User: A glycine, with no side chain to cover it, lies on a strand at the heart of this site on an aspartyl protease from a Candidatus Bathyarchaeota archaeon. How does the starting minibinder meet it?

Target: MEFGKSLNSIRYRYKEDGILPDGSRLADIPIMKLMLVRRDIGKAIVGEAIADTGFDESLYANIQLVEFLEGLRSIRTATLRALGHEVACEVFKAQCHLVDDNLRPVLNLQEVEVYVPINVEDLLEDVIVGRSILNQLKLQLNGEFLQVL

Starting binder: MEELREAVLEAYEETGDIDAAREVARDFLRELREELADEFGPLAVRFRGLFSGYDLDDDEPIEVTFTIVSELRNSDGELIVREEVSLRVVVR

The two are predicted to dock like this:
């Protein structure tokens, strides 16, 4: 059975980003819940990633993902372009799934590339999901939910 | 901040819903921001999510820690308050 169009669509509520010092509310952020798997050590890691169509690539790691990838060999180095500067990265591969609100895997994304900044100053606290992953999916963003169709 | 932790944990225990627990944290931080403004000036509220690891080789339900991170920062971006509340989520 192929998983082409599903009656069990996956839906993620946008995450509140924050409130500025003047009290104005920042716009909510579309997110996806992900699980990465390392079969070589029998471990997985799960969390929320920001869905960002402005990011060219697959995943941009935070410190928890860097620690999770420890011991793997990078498959290459790469340079990401961001507004106003370049970020040098090492690139890793990891098995990735979308998970539901109970953190159960619900969609297999196969192996994805994980970009890890070489300089610690370029790490973000959030994980970013970019176009290399997003373009594999049919997505609806409606201001409240990111829905995978 | 023990009040925040207790409220967030209670919300999760009552509902089983991470989003409900997150809403409690958000409401608490909005109030705390106003209480601290006289001392620290206007404060931004920021929310973060953490990734949590677990072992795959267990045939039994796995307990995963899901951590809600809430921060207050001043207008210069300096951290004034950071609170982490960890939920134990059973993955079946």
């Amino acid at each position: 059975m192929e998983f082409g169009k599903s009656l069990n669509s996956i839906r993620y509520r946008y995450k509140e980003d924050g409130i500025l010092p003047d009290g104005s509310r920042l716009a909510d952020i579309p997110i996806m819940k992900l699980m990465l798997v390392r079969r070589d050590i029998g471990k997985a890691i799960v969390g929320e990633a920001i869905a960002d169509t402005g990011f060219d690539e697959s995943l941009y790691a935070n410190i928890q993902l860097v620690e999770f990838l420890e011991g793997l060999r990078s498959i290459r180095t790469a340079t990401l372009r961001a507004l106003g500067h370049e970020v040098a990265c090492e690139v890793f591969k990891a098995q990735c799934h979308l998970v539901d609100d109970n953190l159960r895997p619900v969609l297999n994304l196969q192996e994805v590339e994980v970009y890890v900044p070489i300089n610690v100053e370029d790490l973000l606290e959030d994980v970013i999901v970019g176009r290399s992953i997003l373009n594999q999916l049919k997505l609806q963003l409606n201001g409240e939910f990111l829905q995978v169709l | 901040m023990e009040e925040l932790r207790e409220a967030v944990l209670e919300a999760y225990e009552e509902t089983g819903d991470i989003d409900a627990a997150r809403e409690v944290a958000r409401d608490f931080l909005r109030e705390l921001r106003e209480e601290l403004a006289d001392e620290f000036g206007p404060l931004a509220v920021r929310f973060r999510g953490l990734f949590s690891g677990y072992d795959l080789d267990d045939d039994e339900p796995i307990e995963v820690t899901f951590t809600i991170v809430s921060e207050l920062r001043n207008s210069d971006g300096e951290l004034i308050v950071r609170e982490e509340v960890s939920l134990r989520v059973v993955v079946r």

Advisor: Every structure and outcome here is a model's prediction, with no binding measurements behind it. The glycine is target Gly47, and binder Phe51 rests against it. Binder strand 2 pairs with the target backbone from Gly42 to Val46, while strand 1 meets the loop around target Ile19. Each variant is compared with the parent, the best design so far.

User: What does F51E do?

Advisor: It is predicted to be deleterious. From its binder loop, Phe51 touches target Ile45 through Glu48, Gln64, Leu65 and Val127. Glutamate keeps Ile45 through Gly47 and hydrogen-bonds to Asn62, but loses the rest. A charge probably suits this largely nonpolar pocket poorly.

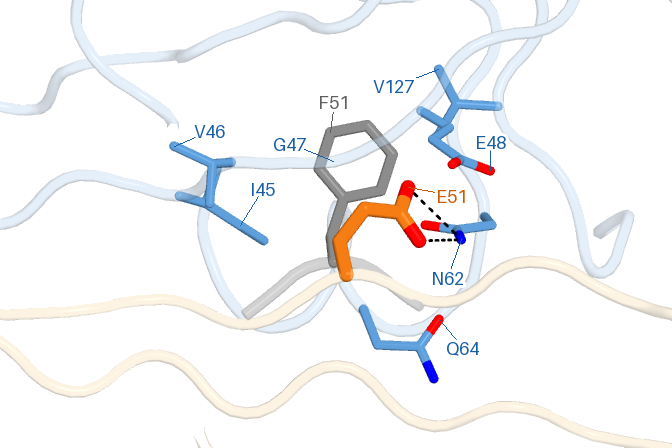
F51E near target Gly47 and Asn62, with the old side chain gray, the new one orange and target residues blue. The close-ups each come from a single predicted structure, whose polar contacts are dashed; only those that persist from model to model count as bonds in the text.

User: And L43R/L56T?

Advisor: The modelled interface deteriorates sharply, and the binder can no longer be placed reliably. In the parent, loop residue Leu43 only grazes target Ile19 through Pro21, while Leu56 lies against target Gly42 through Ala44 and bonds to the Gly42 backbone. Either edit, or both, could be responsible.

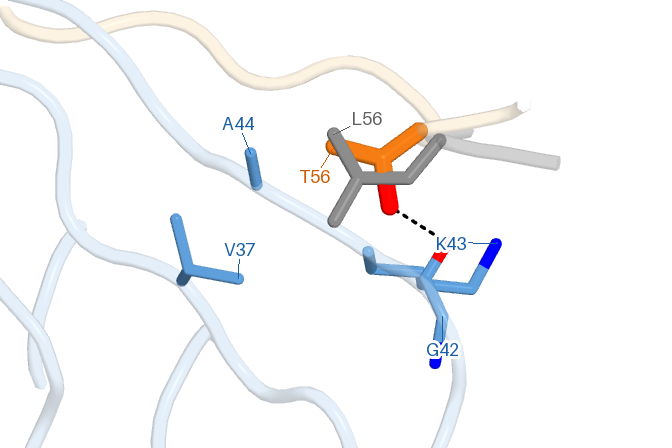
L56T beside target Val37, Gly42, Lys43 and Ala44.

User: How does P42M/A44L fare?

Advisor: The pair is predicted to be deleterious. Binder Met42 retains proline's contact with target Pro21, but Leu44 on strand 1 touches only Leu20, where alanine also reaches Pro21. Crowding or lost loop rigidity might contribute.

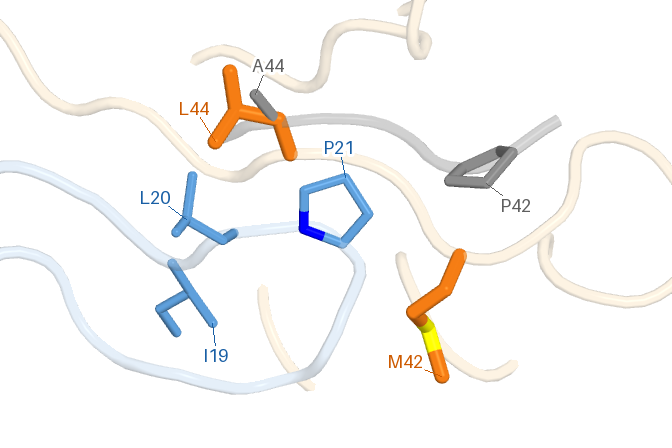
P42M/A44L against target Ile19, Leu20 and Pro21.

User: What about F51L/D57T?

Advisor: The modelled interface deteriorates. Leu51 gains a backbone hydrogen bond to target Gln64 but gives up Gly47, Glu48 and Leu65, while loop residue 57 loses a marginal contact with Gly42. Leucine may underfill the pocket, though its effect is not isolated.

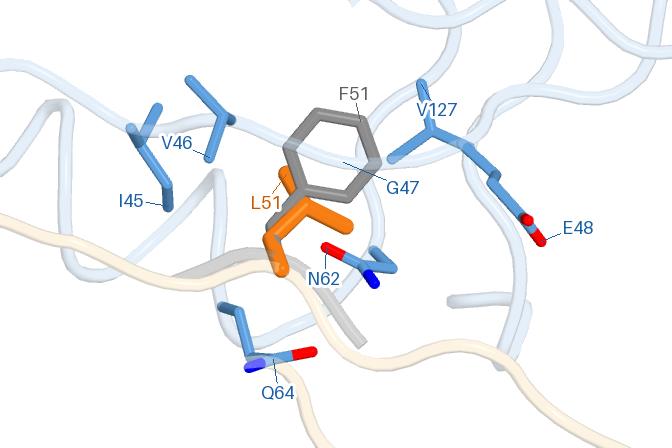
F51L among target Ile45, Gly47, Gln64 and Val127.

User: Does V45I change anything?

Advisor: It is predicted to be neutral. On binder strand 1, isoleucine packs against target Ile19 and pairs with its backbone just as valine does. Both are beta-branched residues suited to strands.

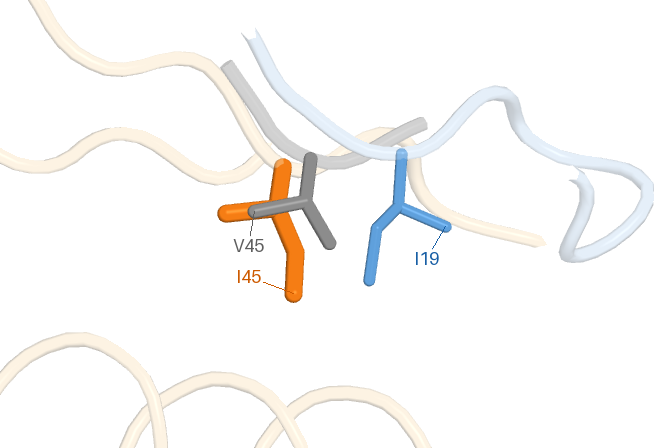
V45I next to target Ile19.

User: And A44D/Y54F?

Advisor: The modelled interface holds steady. Binder Asp44 still touches target Leu20 and Pro21. On strand 2, Phe54 preserves tyrosine's packing on target Ala44 and Val46 and its backbone bond to Ala44, and adds Met35. The hydroxyl appears dispensable.

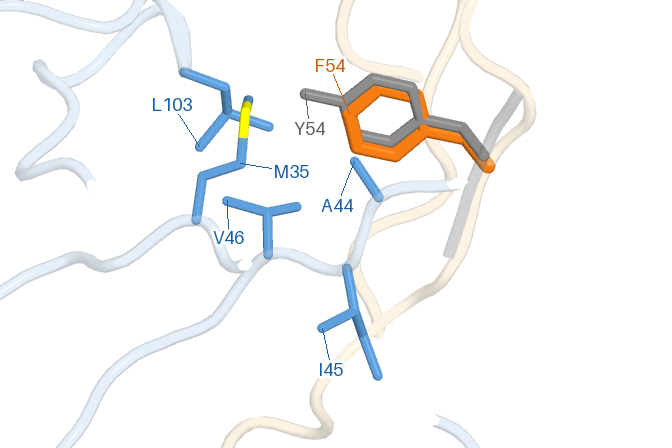
Y54F near target Met35, Ala44 and Val46.

User: What happens with F47A/R82F?

Advisor: The predicted effect is neutral. Binder strand 1 loses most of its packing on target Glu16 and Gly18, and strand 4 loses a salt bridge to Glu125. New contacts, including binder Asp19 with target Lys33, may compensate.

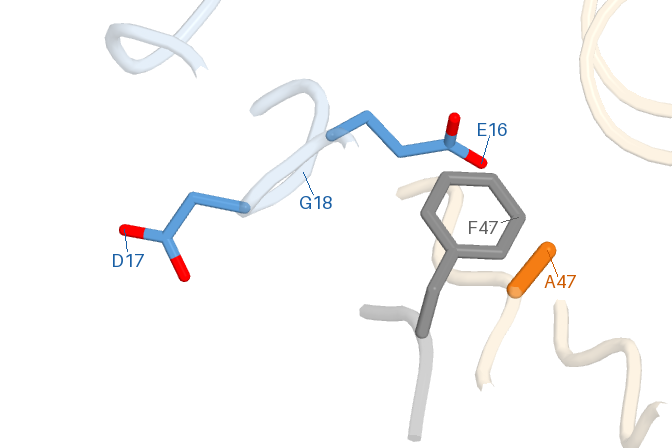
F47A beside target Glu16, Asp17 and Gly18.

User: What about L56K?

Advisor: This edit is predicted to be deleterious. Lysine retains the backbone bond to target Gly42 but stops packing against that residue. It also brings a positive charge beside target Lys43, plausibly a poorer match than leucine's nonpolar surface.

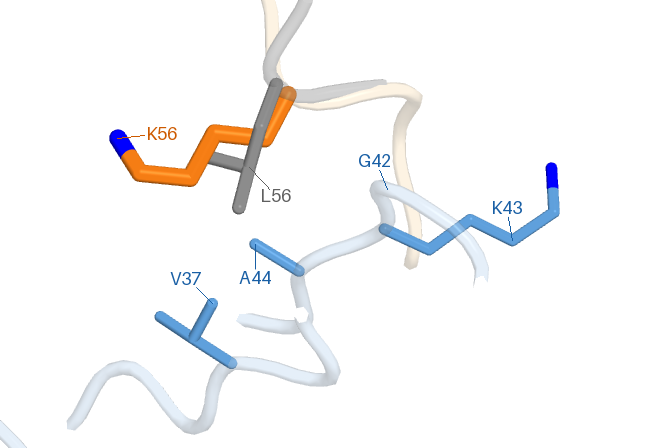
L56K by target Val37, Gly42, Lys43 and Ala44.

User: And S52Y?

Advisor: The modelled interface deteriorates. This strand 2 position keeps its backbone bond to target Val46, but the ring gains no contact. Elsewhere, binder Arg26 loses its salt bridge to target Glu16, and binder Phe66 leaves Glu48. The added bulk may shift the binder.

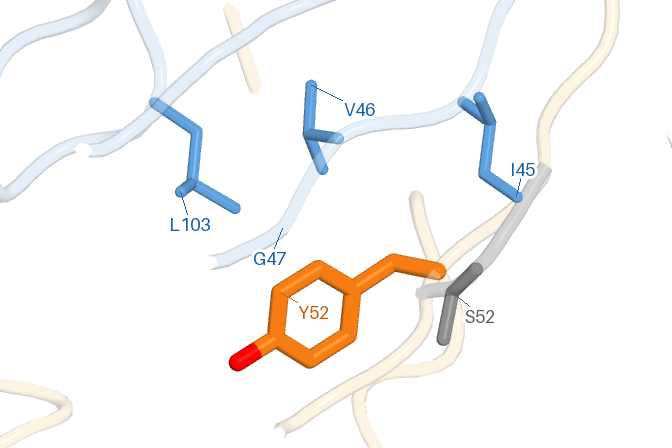
S52Y near target Ile45, Val46, Gly47 and Leu103.

User: How does R48A turn out?

Advisor: It comes out neutral in the prediction. Alanine on binder strand 1 still touches target Glu125 but cannot form arginine's salt bridge. Such charge pairs often contribute little when water competes for them.

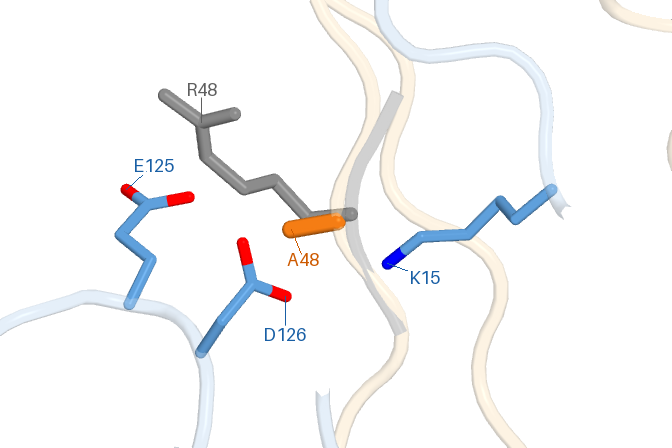
R48A near target Lys15, Glu125 and Asp126.

User: What does D19E do?

Advisor: The modelled interface is essentially unchanged. On binder helix 2, aspartate sits near target Asp101 and glutamate near Glu48, so one like-charge neighbor replaces another.

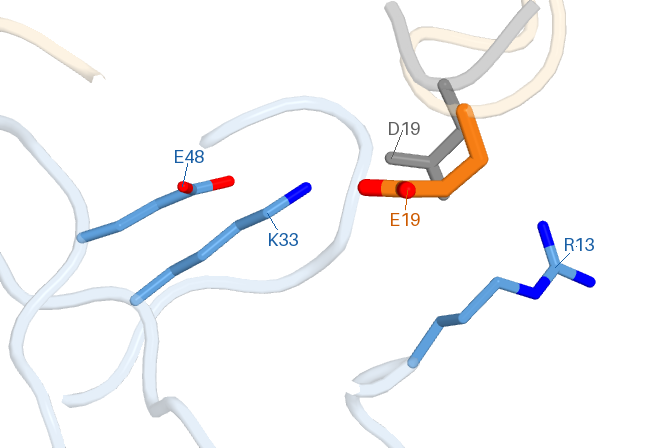
D19E among target Arg13, Lys33 and Glu48.

User: And F51W/F66Q?

Advisor: The pair is predicted to be beneficial and becomes the parent. Trp51 keeps phenylalanine's contacts, reaches target Leu34, and hydrogen-bonds to the Glu48 backbone, while its own backbone bonds to Gln64. On strand 3, Gln66 touches target Leu103 where phenylalanine touches Glu48. A larger ring with a hydrogen-bond donor plausibly suits the pocket, but the edits share the credit.

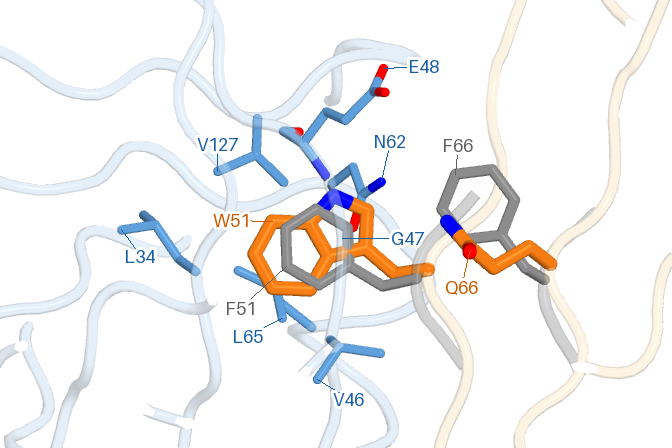
F51W/F66Q with target Leu34, Gly47, Glu48, Leu65 and Val127.

User: What about R26E?

Advisor: The reversal is predicted to be neutral. On binder helix 2, it replaces a salt bridge to target Glu16 with a like-charge pairing, but removes one with Arg25. Nearby charges change partners, with binder Glu23 meeting target Arg13, which may offset the loss.

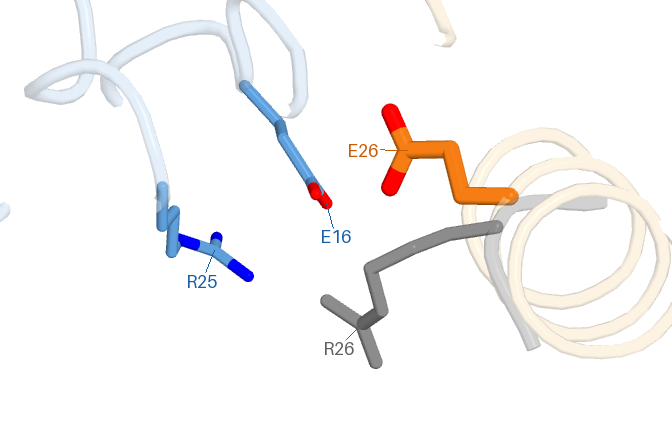
R26E near target Glu16 and Arg25.

User: How does G49L fare?

Advisor: The modelled interface improves, and this variant becomes the parent. Glycine on binder strand 1 has no consistent target contact, whereas leucine packs against Glu48, although binder Phe47 loses Gly18. Leucine probably covers the nonpolar stem of the glutamate and may also steady the strand.

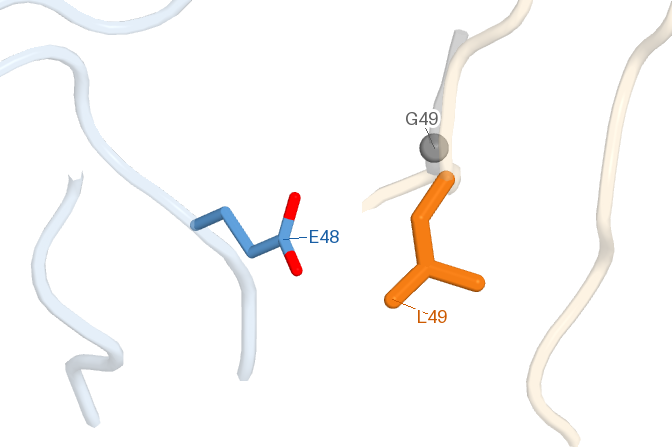
G49L beside target Glu48.

User: And W51S?

Advisor: It is predicted to be deleterious. Serine touches only target Ile45 and Gln64, losing tryptophan's other packing and its bond to the Glu48 backbone. The pocket is presumably left mostly empty.

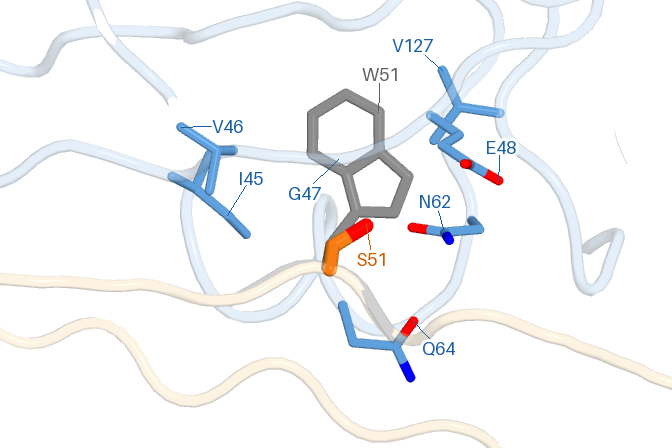
W51S among target Ile45, Gly47, Glu48 and Gln64.

User: Which design is best overall, and what does this target want?

Advisor: The best carries G49L/F51W/F66Q, with a confidently modelled interface that is greatly improved over the start.

Final binder: MEELREAVLEAYEETGDIDAAREVARDFLRELREELADEFGPLAVRFRLLWSGYDLDDDEPIEVTQTIVSELRNSDGELIVREEVSLRVVVR

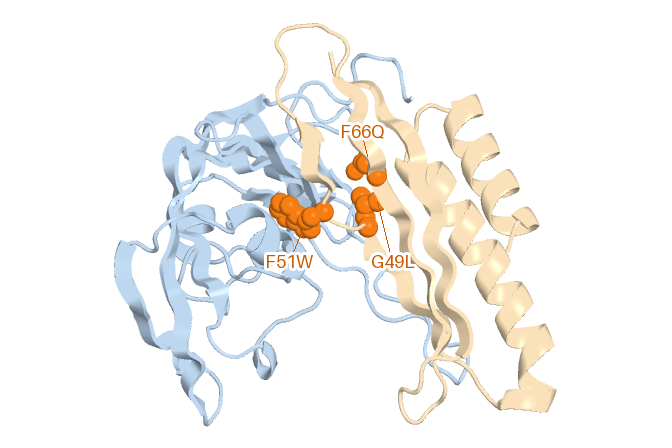
The final complex, with the target pale blue, the binder pale orange and changed side chains as orange spheres.

The predictions favor a large aromatic at binder position 51, over target Gly47 and reaching Leu65 and Val127, with tryptophan and Gln66 the best combination tried. They also favor leucine at 49 against target Glu48, leucine at 56 by Gly42, and little bulk at 52. Backbone bonds from binder positions 45, 52, 54 and 56 appear to anchor the interface, with valine or isoleucine accepted at 45 and tyrosine or phenylalanine at 54. Individual salt bridges from 26 and 48 look expendable. The models argue against small or acidic residues at 51, lysine at 56, tyrosine at 52, and the combinations P42M/A44L, F51L/D57T and especially L43R/L56T.